The starting design is a 123-residue nanobody, modelled with all three of its binding loops (CDR1, CDR2 and CDR3) against a Lar family restriction alleviation protein from Ruminococcus.

Target sequence: MKWLDNLASIKQLHKAGKCPYCGQENTDYRLLEISSGKGYGDVWCNDCKKPFHISRIEVSETDIREKQLPPELKY

Starting nanobody: QVQLQESGGGLVQAGGSLRLSCAASGRTFILDTMGWFRQAPGKEREFVTAINTGDGSTNYADSVKGRFTISRDNAKNTAYLQMNSLKPEDTAVYYCAGSLIDADSREDEYHYWGQGTQVTVSS

Residues are numbered sequentially along each chain, without an antibody numbering scheme. All structures and binding effects here are computed and would need experiments to confirm them.

The nanobody covers two patches. On a target helix, its Leu100 nestles among Leu4, Leu7, Ala8 and Lys11, while its Asp32 forms a salt bridge with that lysine. At the second patch, CDR2 and CDR3 meet the target's Lys38 and a loop carrying Arg56, Ile57 and Glu58. Each variant is built on the best design so far, called the parent sequence.

## Arg27His, Thr28Ala and Asp104Thr

Is the variant with Arg27His, Thr28Ala and Asp104Thr a stronger binder than the starting design?

Result: Yes, it is predicted to be stronger. In CDR1, His27 keeps the arginine's hydrogen bond and packing with target Gln12, and position 28 has no lasting contact before or after. In CDR3, position 104 only grazes target Arg56 either way. The contacts don't explain the gain, and no single mutation can take the credit. All three carry forward.

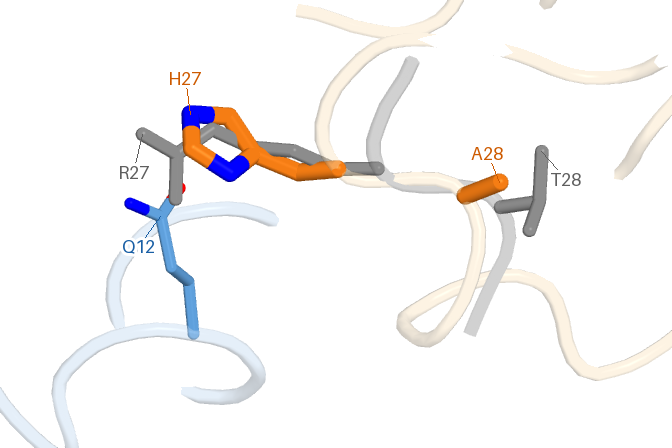
Arg27His and Thr28Ala are shown with target Gln12, with old side chains in gray, new ones in orange and target residues in blue. The close-ups each come from a single predicted structure, whose polar contacts are dashed; the text follows the consensus of the predictions, so the two can differ.

## Phe29Ser

How would Phe29Ser change the interaction with the target?

Result: It is predicted to strengthen it. The CDR1 phenylalanine rests against target Gln12, whereas serine makes no steady contact. Losing a contact doesn't itself explain an improvement, though a small polar residue may let the loop settle more comfortably beside the helix. Ser29 joins the parent sequence.

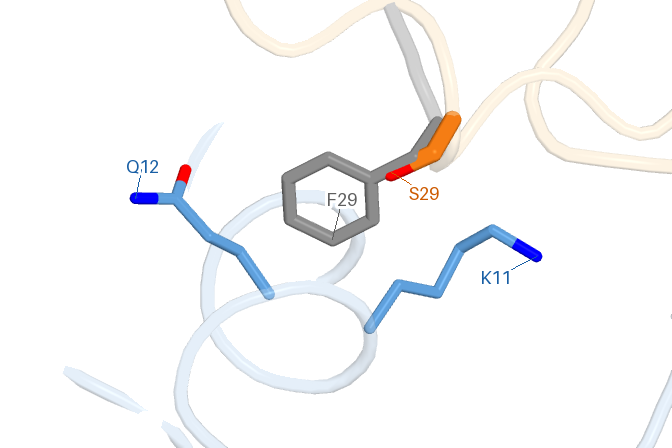
Phe29Ser is shown with target Lys11 and Gln12.

## His27Leu, Leu100Met and Thr104Glu

Do His27Leu, Leu100Met and Thr104Glu together strengthen or weaken the complex?

Result: They weaken the modelled complex. Leu27 still touches target Gln12, but its nonpolar side chain cannot keep the hydrogen bond. Met100 reaches the same helix residues as leucine, and Glu104 only brushes target Arg56. The lost hydrogen bond is a plausible cause, but these mutations aren't tested separately.

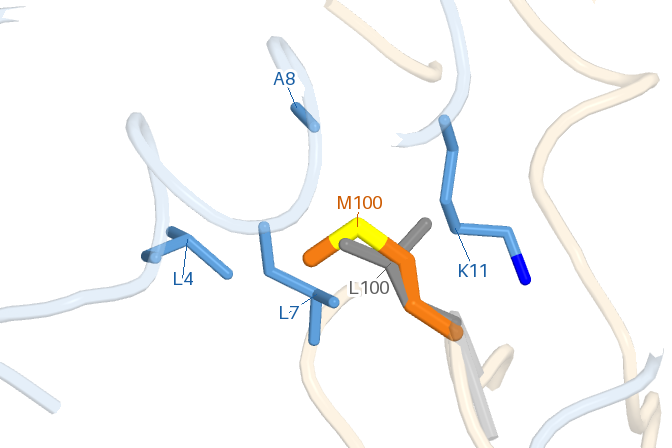
Leu100Met is shown with target Leu4, Leu7, Ala8 and Lys11.

## Asn52Ser

What is the expected outcome of Asn52Ser relative to the parent sequence?

Result: Binding is expected to be greatly impaired. Either residue at this CDR2 position hydrogen-bonds to target Glu58, but the surroundings shift. The binder's Gly54 gains a backbone hydrogen bond to Glu58, its Asp102 meets target Ile57, and its Asp32 now sits close to Glu58's negative charge. Repulsion there may contribute, though the contacts don't readily explain so large a loss.

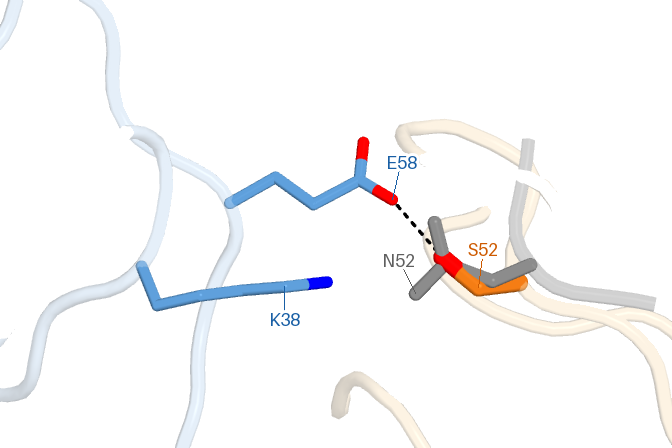
Asn52Ser is shown with target Lys38 and Glu58.

## Asp55Asn

Does Asp55Asn reduce the binder's affinity for the target?

Result: Yes, predicted affinity decreases. Asp55 in CDR2 forms a salt bridge with target Lys38, while asparagine makes only glancing contact with it. The two side chains are nearly the same size and shape, so the negative charge is probably what matters.

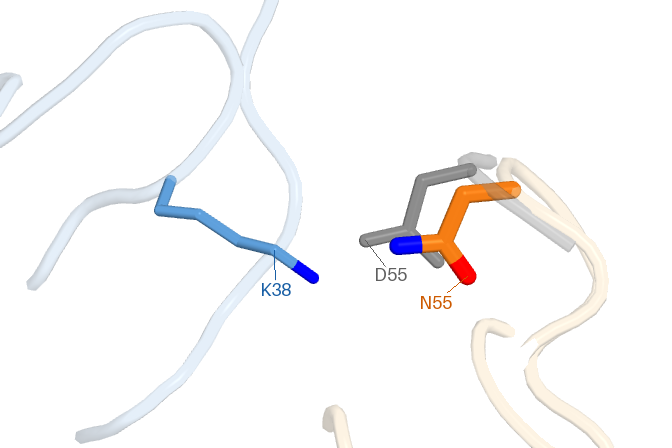
Asp55Asn is shown with target Lys38.

## Leu100Val

After Leu100Val, does the nanobody bind more or less avidly?

Result: Much less avidly, according to the prediction. Valine keeps this CDR3 position's contacts with target Leu4, Leu7 and Lys11 but no longer reaches Ala8. The binder's Ile30 also loses its backbone hydrogen bond to Lys11. Both side chains are hydrophobic, but valine is shorter and branches closer to the backbone, so it probably fills this surface less well.

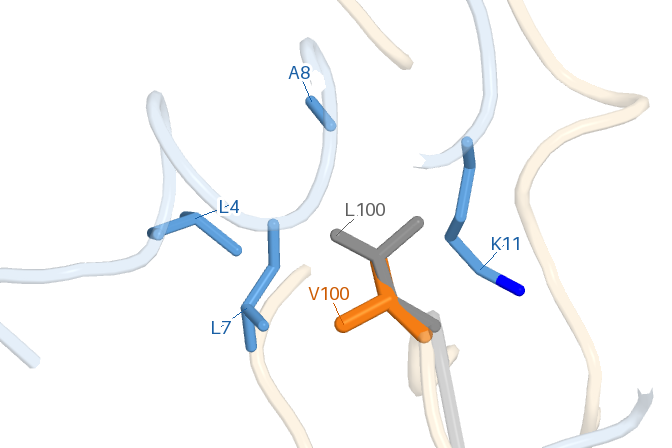
Leu100Val is shown with target Leu4, Leu7, Ala8 and Lys11.

## Asp102Leu

Is the Asp102Leu variant a stronger binder than the parent sequence?

Result: Yes, it is computed to be stronger. Asp102 in CDR3 forms a salt bridge with target Lys38, but also lies near the like-charged Glu58. Leucine keeps the backbone hydrogen bonds and packing with target Arg56, and extends that packing to Lys38, Ile57 and Glu58.

Charged side chains have hydrocarbon stems that a leucine can lean on. That fit, along with relief from repulsion, seems to outweigh losing both the salt bridge and the hydrogen bond from binder Asn52 to Glu58. Leu102 carries forward.

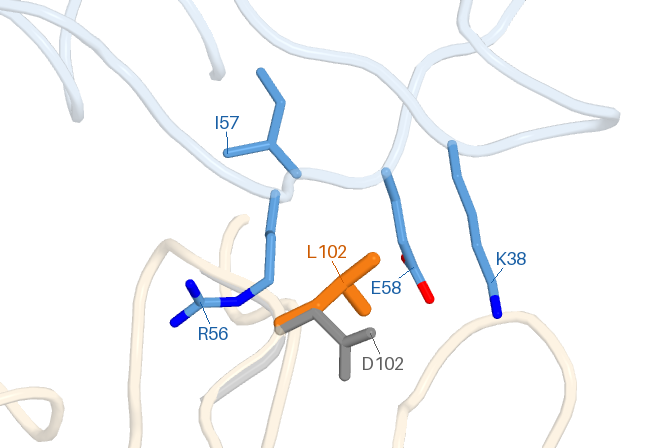
Asp102Leu is shown with target Lys38, Arg56, Ile57 and Glu58.

## Thr53Ala, Glu109Arg and Tyr112Trp

How would Thr53Ala, Glu109Arg and Tyr112Trp change the interaction?

Result: They are predicted to weaken it sharply. The variant can't be placed reliably on the target, so only the old contacts offer clues. Thr53 in CDR2 has no steady partner, and Tyr112 in CDR3 skims target Leu4 and Ala8. Glu109, also in CDR3, forms a salt bridge with target Arg56, making its charge reversal the leading suspect, though an unproven one.

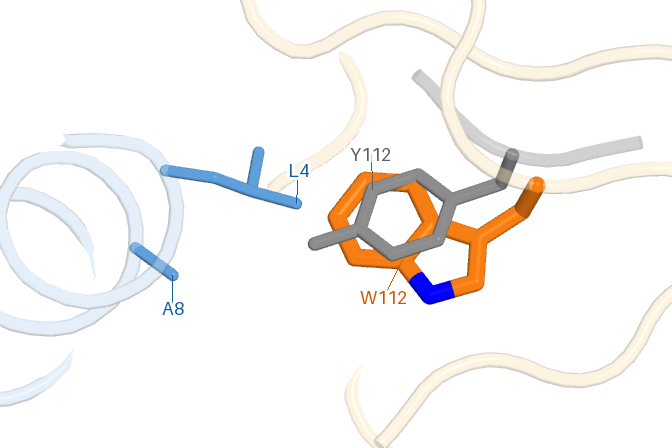
Tyr112Trp is shown with target Leu4 and Ala8.

## Leu102Glu

Does Leu102Glu strengthen or weaken the complex?

Result: It weakens the predicted complex. Glutamate restores this position's salt bridge with target Lys38, but loses contact with Ile57 and puts a negative charge beside Glu58 again. As with aspartate, the ion pair appears not to repay those costs.

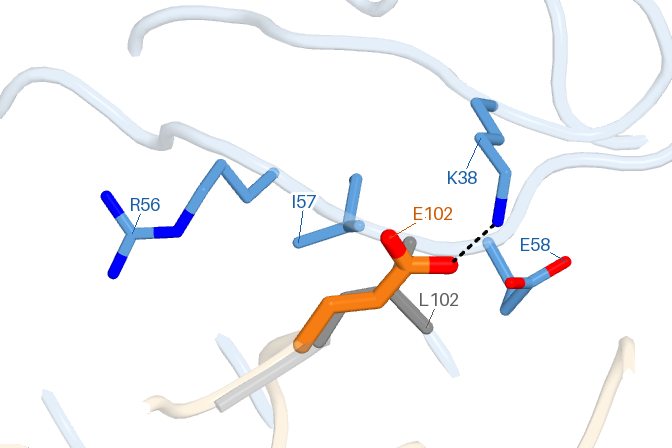
Leu102Glu is shown with target Lys38, Arg56, Ile57 and Glu58.

## Gly54Arg

What binding outcome is expected from Gly54Arg?

Result: Predicted binding is impaired relative to the parent sequence. Gly54 in CDR2 scarcely reaches target Glu58. Arginine lies against that glutamate without forming a salt bridge, and brings its positive charge near target Lys11. Repulsion, added bulk or the loss of glycine's backbone freedom could each contribute.

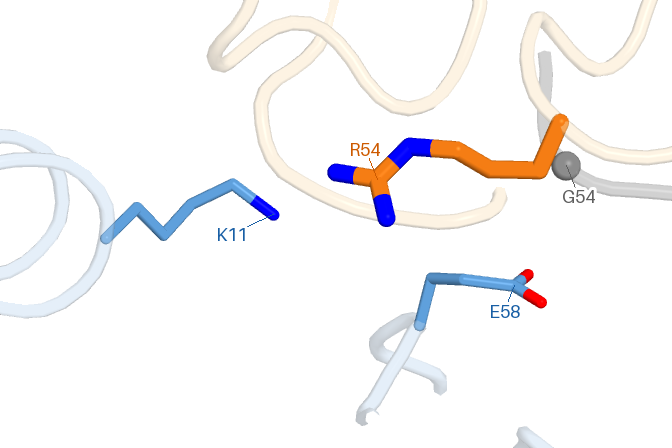
Gly54Arg is shown with target Lys11 and Glu58.

## Gly54Phe, Leu100Pro and Leu102Ile

Do Gly54Phe, Leu100Pro and Leu102Ile reduce affinity?

Result: Yes, computed affinity falls steeply. Pro100 loses leucine's packing against target Lys11, and Ile102 no longer reaches target Lys38. New contacts don't compensate: Phe54 leans on target Glu58, binder Ile101 meets target Met1 and Leu4, and binder Gln1 hydrogen-bonds to target Gln12. A short, rigid proline may distort CDR3, but its share of the loss isn't isolated.

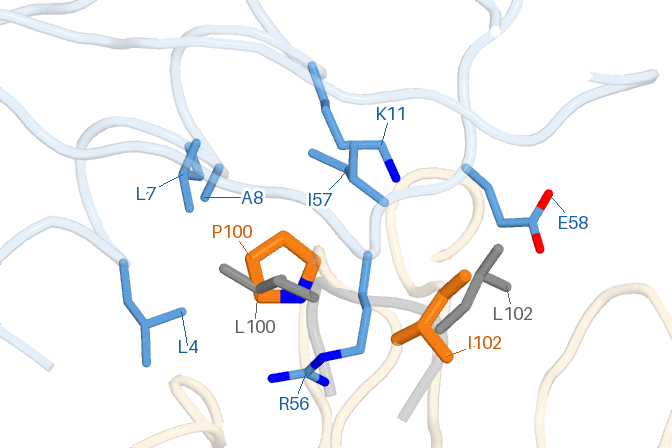
Leu100Pro and Leu102Ile are shown with target Leu4, Leu7, Ala8, Lys11 and Arg56 through Glu58.

## Asp32Ser, Asp55Ser and Leu100Val

After Asp32Ser, Asp55Ser and Leu100Val, does the nanobody bind more or less avidly?

Result: Far less avidly, as modelled. Both serines make hydrogen bonds with target Glu58, but the salt bridges to target Lys11 and Lys38 are gone. Val100 leaves the helix for the target's Ile54, and neighbouring contacts rearrange, suggesting that the nanobody has shifted. Leu100Val is already very costly alone, so the serines' contribution is unclear.

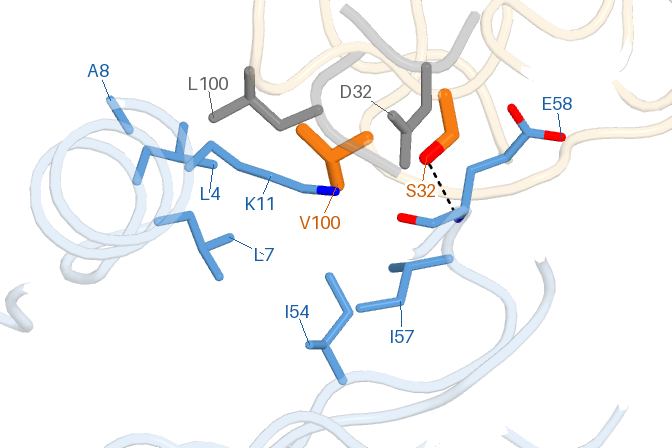
Leu100Val and Asp32Ser are shown with target Leu4, Leu7, Ala8, Lys11, Ile54, Ile57 and Glu58.

## Leu102Gln

Is the Leu102Gln variant a stronger binder than the parent sequence?

Result: No, it is predicted to be weaker. Glutamine keeps the contacts with target Arg56 and adds a hydrogen bond to Glu58, but gives up packing against Lys38, Ile57 and Glu58. Binder Ile101 also loses touch with Ile57. Since glutamine is neutral, leucine's advantage probably involves hydrophobic packing as well as the absence of charge.

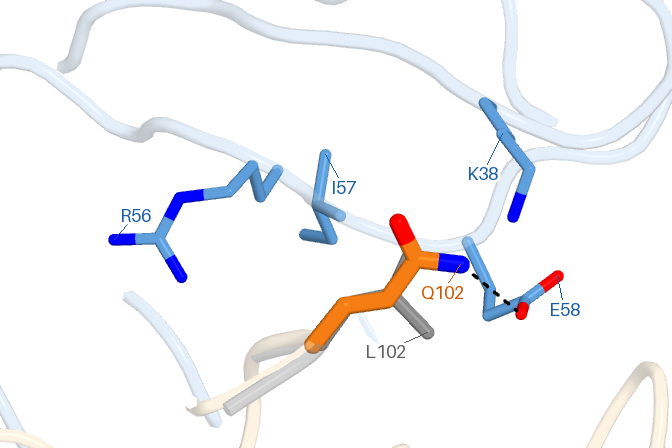
Leu102Gln is shown with target Lys38, Arg56, Ile57 and Glu58.

## His27Asn

How would His27Asn change the interaction?

Result: It is predicted to leave binding about the same. Asparagine, like histidine, rests against target Gln12 and hydrogen-bonds to it, which suggests that either polar side chain can do this job. The parent sequence keeps His27.

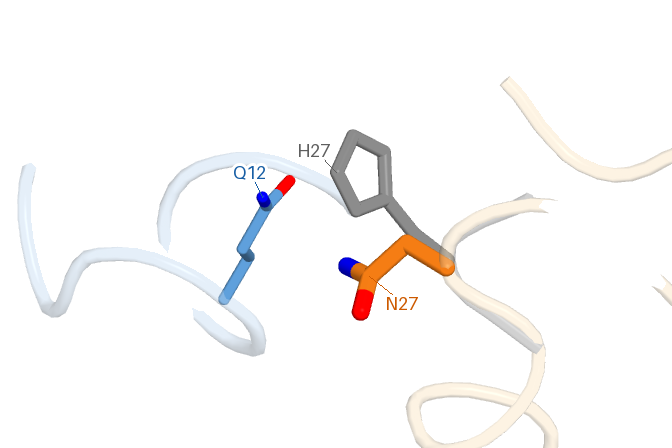
His27Asn is shown with target Gln12.

## Gly54Tyr

Does Gly54Tyr strengthen or weaken the complex?

Result: It weakens the computed complex. Tyrosine gains packing and a backbone hydrogen bond with target Glu58. However, binder Asp55 loses its salt bridge to target Lys38, and binder Ile101 parts from target Ile57. Together with the arginine variant, this suggests that a large side chain fits poorly here, whether charged or not.

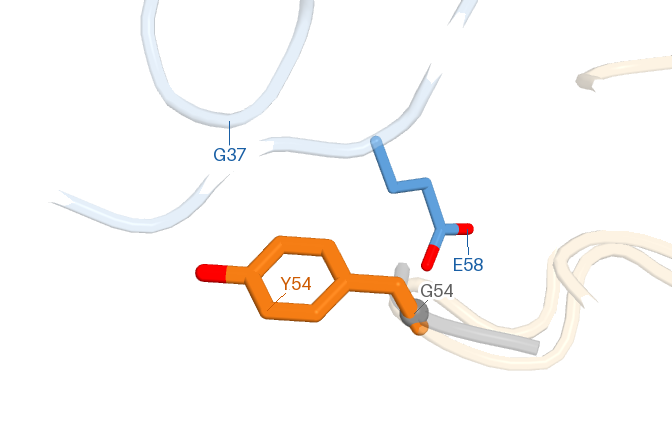
Gly54Tyr is shown with target Gly37 and Glu58.

## Leu100Phe, Leu102Phe and Thr104Asn

What is the expected outcome of Leu100Phe, Leu102Phe and Thr104Asn?

Result: Binding is expected to be severely impaired. The modelled arrangement is too uncertain to reveal new contacts. In the parent sequence, the leucines fit against both target patches while Thr104 hardly meets target Arg56. Aromatic rings may be too bulky for the leucines' sites, but none of these mutations is tested alone.

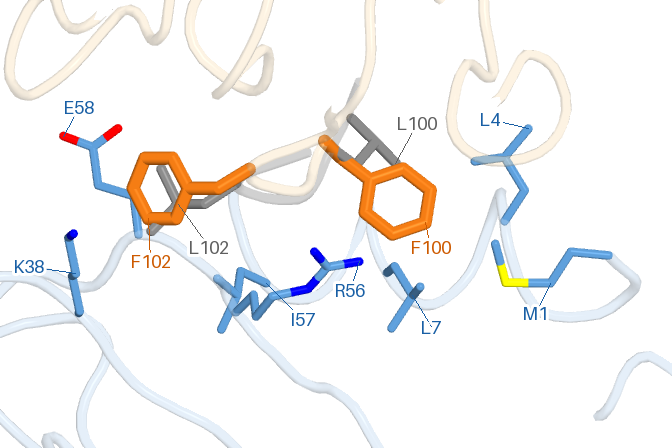
Leu100Phe and Leu102Phe are shown with target Met1, Leu4, Leu7, Lys38 and Arg56 through Glu58.

## The final design

The best design combines Arg27His, Thr28Ala, Phe29Ser, Asp102Leu and Asp104Thr. It is predicted to bind far better than the starting nanobody, and its interface is modelled with confidence.

Final sequence: QVQLQESGGGLVQAGGSLRLSCAASGHASILDTMGWFRQAPGKEREFVTAINTGDGSTNYADSVKGRFTISRDNAKNTAYLQMNSLKPEDTAVYYCAGSLILATSREDEYHYWGQGTQVTVSS

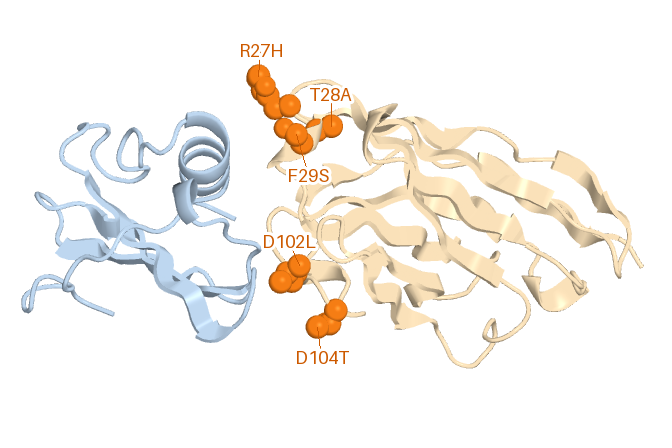
The whole final complex shows the target in pale blue and the binder in pale orange, with side chains that differ from the start as orange spheres.

## What this target wants

The predictions favor two leucines in CDR3: Leu100 against the target helix, and Leu102 across target Lys38 and the Arg56 to Glu58 loop. They disfavor the shorter valine at 100, and acidic residues or glutamine at 102. Other replacements at these positions also fare poorly, but appear only in combinations.

Around those leucines, the favored design pairs acidic residues with the target's positive charges: Asp32 with Lys11, Asp55 with Lys38 and Glu109 with Arg56. Only Asp55 is tested on its own. In CDR2, the predictions also favor keeping Asn52 over serine and avoiding bulky replacements for Gly54. In CDR1, they favor serine over phenylalanine at 29, and accept either histidine or asparagine at 27 as a hydrogen-bond partner for target Gln12.

Where the target's opposite charges sit close together, as Lys38 and Glu58 do around binder position 102, the predictions favor a well-fitting hydrophobic side chain over another salt bridge.